Biochemist: The target is a DUF2794 domain-containing protein from Alphaproteobacteria.

Target sequence: MSDVLSFDDHPPARPVLANRPGRDLATIFFDRRELRLILDIYGYMVARGEWRDYAIGQHRDSCTFAVFRRTADGALYRIRKEPALANRQGAYSVVSASGQVLKRGRELAQVLKVFDKKRLRVVD

Starting nanobody: QLQLVESGGGLVQAGGSLRLSCTASGSQLFMGWFRQGPGKEREFVAVINVETGKTYYVDSVKGRFTISRDNAKNTLYLQMNSLKSEDTAVYYCAAIADDPTLATYWGKGTRVTVSS

Structural biologist: All structures and binding effects here come from computation, not experiment.

Biochemist: What does Y56H/D98E/L102K do to the binder?

Structural biologist: It scores far below the starting design, which remains the parent. Binder Y56 originally lies against target G43, Y44 and A47, D98 pairs with target R32, and L102 nestles among target L35, I56 and F65. The variant cannot be placed reliably. Burying a charged lysine could be costly, but no single substitution can be blamed.

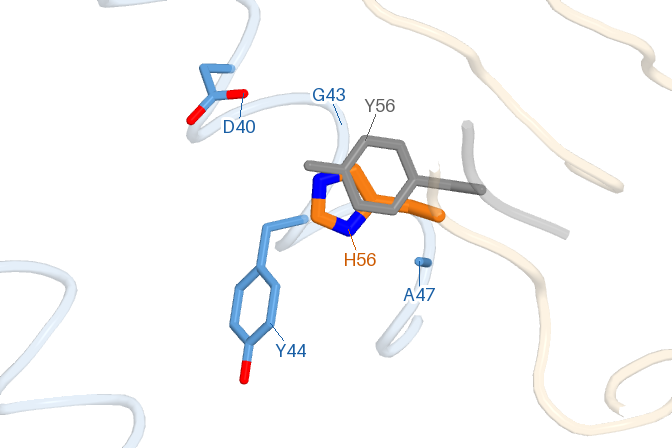
Y56H beside target G43, Y44 and A47, with the old side chain gray, the new one orange and target residues blue. These views use one predicted model apiece and draw its polar contacts as dashes; the text goes by what most predictions agree on, which may be fewer bonds.

Biochemist: How about E51D?

Structural biologist: The modelled interface improves, making this the parent. Both acids form salt bridges with target R32 and R36, while binder P100 loses contact with target F29. The contacts don't explain the shorter side chain's advantage.

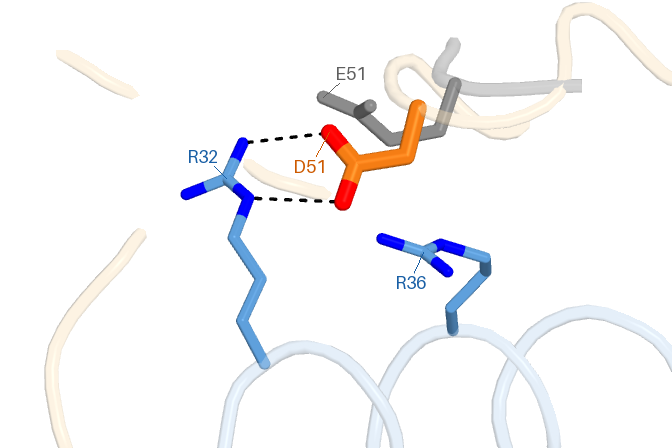
E51D with target R32 and R36.

Biochemist: And V47G/L102W/T104V?

Structural biologist: That scores below the parent. Glycine removes a glancing contact with target G43. Tryptophan keeps leucine's contacts and adds target R32. Valine still touches target F7 but gives up threonine's hydrogen bonds to target Y54 and A13. Crowding or lost bonding might be responsible, though the effects aren't separable.

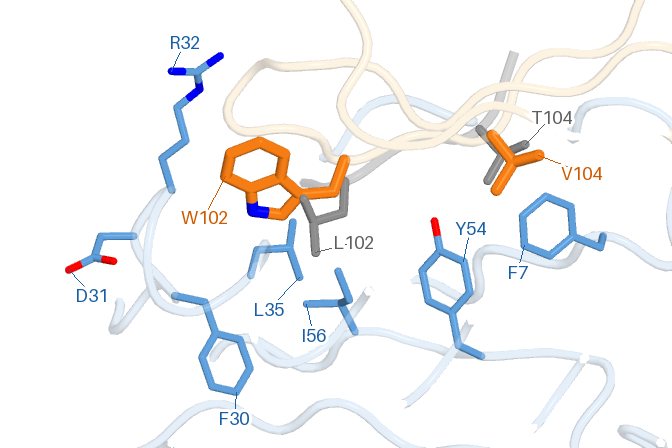
L102W/T104V among target F7, R32, L35, Y54 and I56.

Biochemist: What happens with Y56D?

Structural biologist: The modelled interaction gets much weaker. Tyrosine covers target G43, Y44 and A47 and hydrogen-bonds to the backbone of target D40; with aspartate, no dependable binding arrangement emerges. Losing the ring and bringing negative charge near D40 probably both hurt.

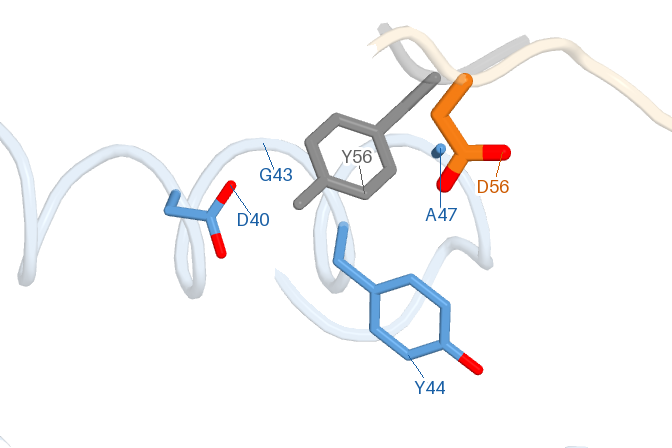
Y56D with target D40, G43, Y44 and A47.

Biochemist: Where does A103V land?

Structural biologist: Below the parent. Alanine grazes target L5, A13 and Y54, whereas valine makes no lasting contact. Such marginal contacts leave the cause unclear.

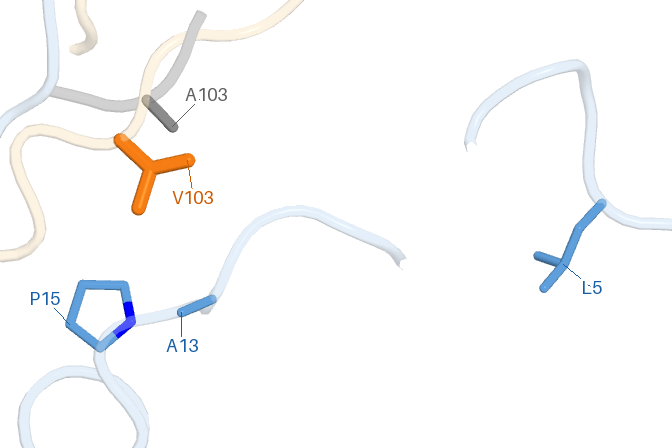
A103V near target L5, A13 and P15.

Biochemist: What about L29I/D51E/P100Y?

Structural biologist: The modelled interface deteriorates sharply. Isoleucine retains target L35 and L39, glutamate keeps the salt bridge to target R32 but loses that to R36, and tyrosine adds contact with target F29. Undoing E51D plausibly contributes, but the contacts don't account for so large a drop.

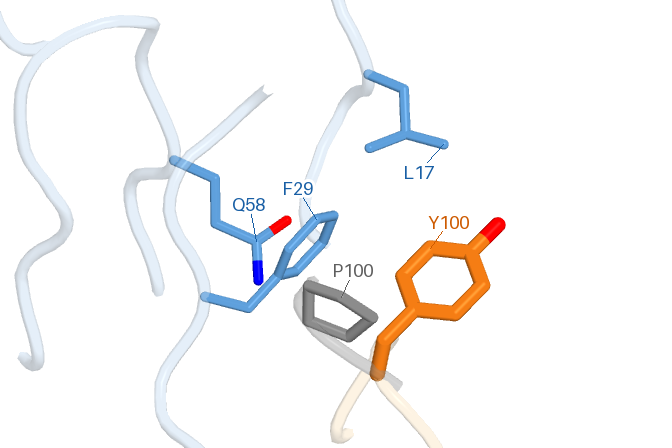
P100Y with target L17, F29 and Q58.

Biochemist: How does F30L fare?

Structural biologist: It scores above the parent and is carried forward with E51D. Leucine keeps target F7 and L39 and trades G43 for Y42, while binder V47 settles against target G43. A smaller hydrophobic side chain may fit this helix face more comfortably.

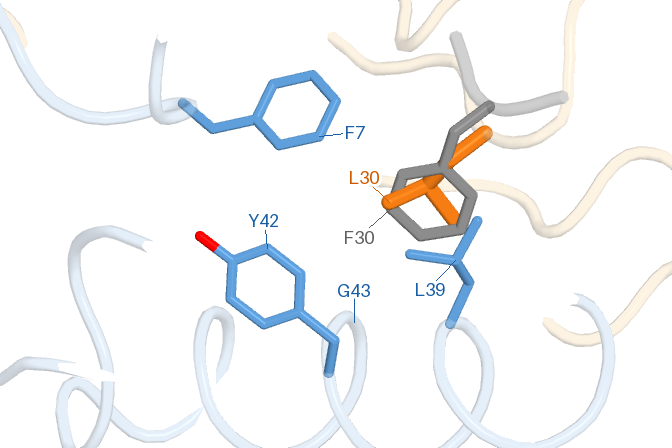
F30L among target F7, L39, Y42 and G43.

Biochemist: And T104I?

Structural biologist: It scores about level with the parent, so threonine stays. Isoleucine exchanges a hydrogen bond to target Y54 for packing against target L5, S6, F7 and Y54. The two contributions may roughly cancel.

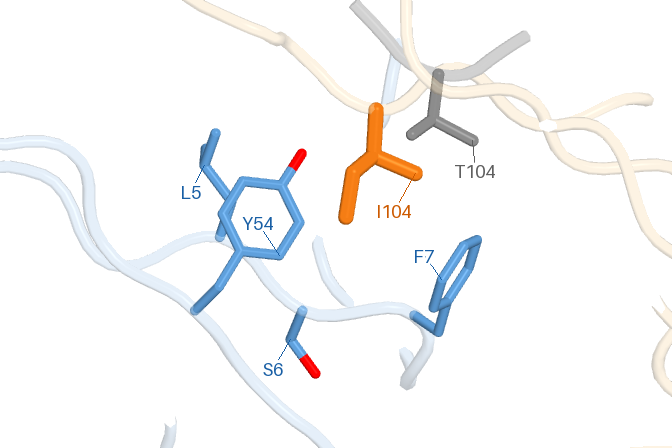
T104I with target L5, S6, F7 and Y54.

Biochemist: What comes of S27R/L29W/N49Y?

Structural biologist: A weaker modelled interaction. Arginine puts positive charge beside target R32, which serine only skims. Tryptophan adds target R36 to leucine's contacts. Asparagine's hydrogen bonds to target D40 and the R36 backbone give way to tyrosine's bonds with the backbone of target L39, D40 and G43. The binder repositions, and its V47, T52 and K54 lose packing. Repulsion and extra bulk are both plausible causes.

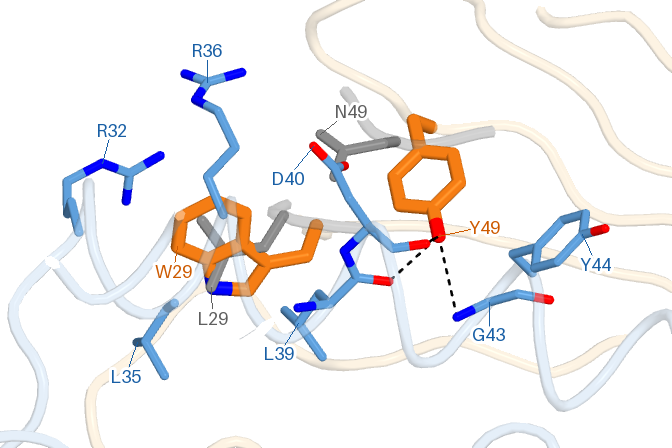
L29W/N49Y with target R32, L35, R36, L39, D40 and G43.

Biochemist: What does L29Q do?

Structural biologist: The variant scores below the parent. Leucine rests against target R32, L35 and L39; glutamine keeps only the leucines. Its polar amide is probably a poorer partner for that greasy patch.

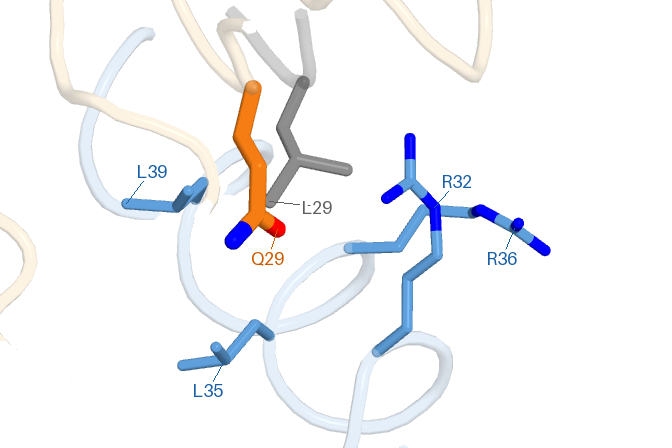
L29Q beside target R32, L35 and L39.

Biochemist: And L29R?

Structural biologist: The modelled interaction becomes far weaker. Arginine hydrogen-bonds to the backbone of target R32 but brings like charges together and loses target L35. Binder N49 also loses its bond to the target R36 backbone. Together with glutamine, this suggests the site prefers a nonpolar side chain.

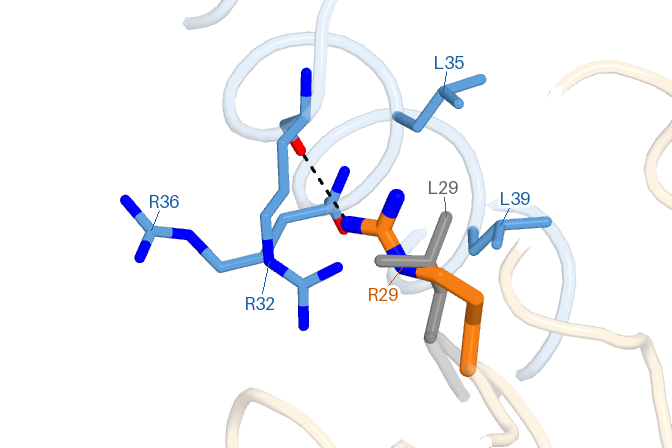
L29R beside target R32, L35, R36 and L39.

Biochemist: How does Q28E compare?

Structural biologist: The modelled interface is essentially unchanged, and the parent stays. Either residue only brushes target R32, so the added charge may be too peripheral to matter.

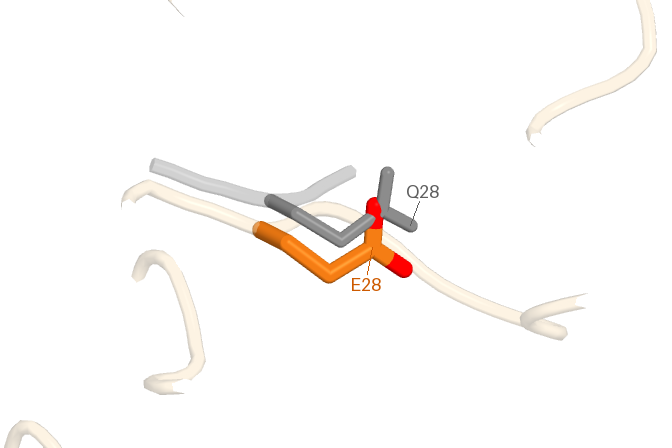
Q28E, with no target residue near enough to draw.

Biochemist: What about T52S/P100R/A103S?

Structural biologist: The modelled interaction gets stronger, and this becomes the parent. Binder S52 keeps threonine's contact with target R36 and hydrogen bond to target D40, but no longer packs against D40. Arginine preserves proline's backbone hydrogen bond to target Q58 and adds packing against target F29 and Q58. Binder position 103 still just grazes target Y54. The added packing may help, but the binder also shifts, and no substitution can be credited alone.

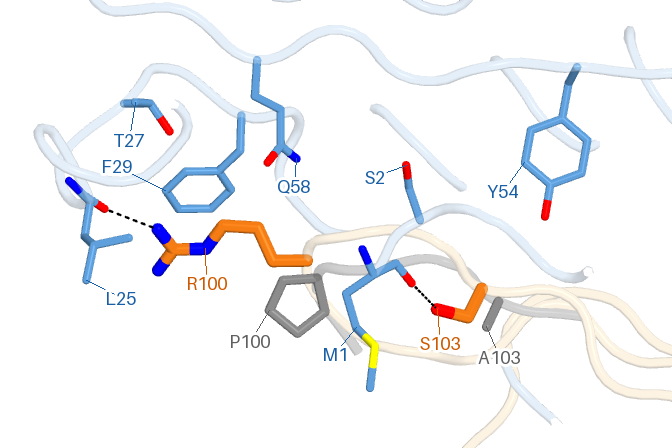
P100R/A103S with target F29, Y54 and Q58.

Biochemist: And D51Q/Y56T/L102T?

Structural biologist: It scores far below the parent. Glutamine replaces the salt bridge to target R32 with a hydrogen bond to its backbone. Binder T56 touches target Y44 and A47 but loses G43. Binder T102 keeps target I56 and the backbone bond to Y54 but loses L35 and F65. The binder moves, and its R100 loses the bond to target Q58. Lost charge pairing and reduced hydrophobic coverage could each contribute.

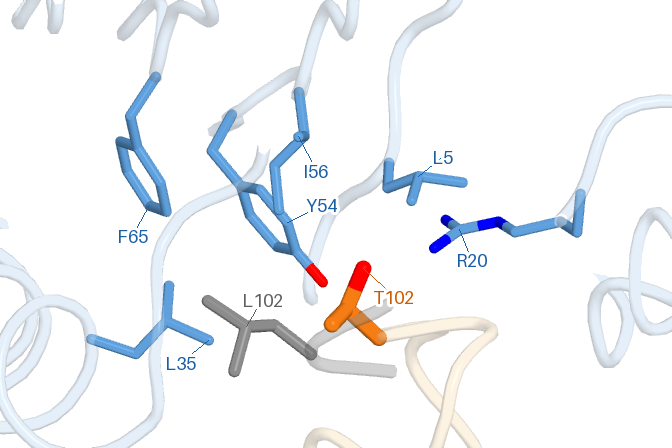
L102T among target L35, Y54, I56 and F65.

Biochemist: What happens with Y56F?

Structural biologist: It scores about the same, so tyrosine is retained. Despite a shift in pose, phenylalanine still covers target G43 and Y44 and also meets D40. Given the aspartate result, the ring appears to matter more than the hydroxyl.

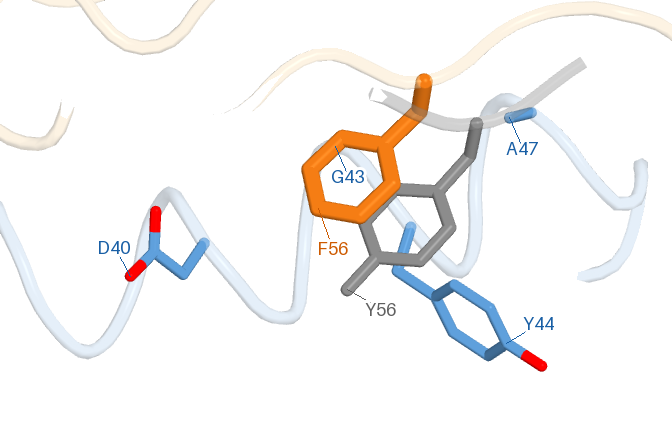
Y56F with target D40, G43 and Y44.

Biochemist: And Y105F?

Structural biologist: The modelled interaction holds steady, and the parent is kept. The pose changes, but neither ring consistently touches the target, which may explain the indifference.

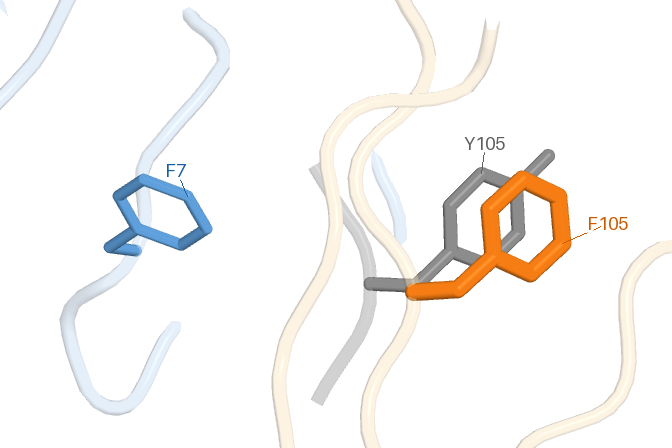
Y105F with target F7.

Biochemist: Which design is best overall?

Structural biologist: The one carrying F30L/E51D/T52S/P100R/A103S. It scores far above the start, with a confidently predicted interface.

Its sequence: QLQLVESGGGLVQAGGSLRLSCTASGSQLLMGWFRQGPGKEREFVAVINVDSGKTYYVDSVKGRFTISRDNAKNTLYLQMNSLKSEDTAVYYCAAIADDRTLSTYWGKGTRVTVSS

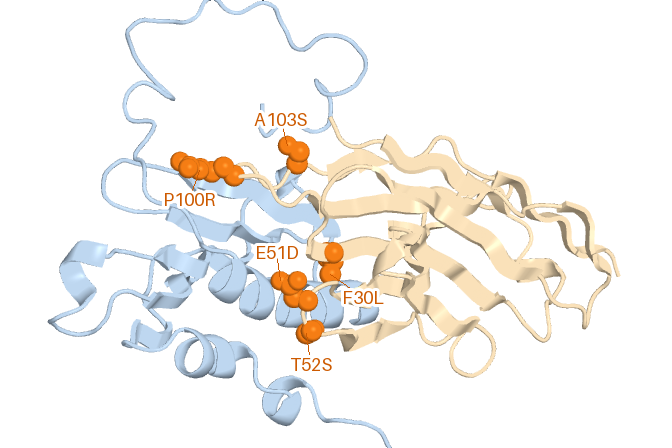
The final complex, with the target pale blue, the binder pale orange and side chains differing from the start as orange spheres.

Biochemist: So what does this target want from a binder?

Structural biologist: The predictions favor hydrophobic coverage of its helical face: binder L29 against target L35 and L39, leucine over phenylalanine at 30 against target L39 and Y42, and tyrosine or phenylalanine at 56 over target G43 and Y44. The best model also sets binder F44 against target V46 and A47, and binder L102 among target L35, I56 and F65, although position 102 never changes alone.

Around that core, they favor complementary polar groups. Binder D51, preferred to glutamate, joins D98 in pairing with target R32. Binder N49, S52 and K54 engage target D40, and binder E41 pairs with target R52. The backbones of binder R100 and L102 bond to target Q58 and Y54, respectively. Binder S52, R100 and S103 are supported only as a set.

On the binder, the predictions argue against glutamine or arginine at 29, aspartate at 56 and valine at 103, and suggest keeping positive charge away from target R32.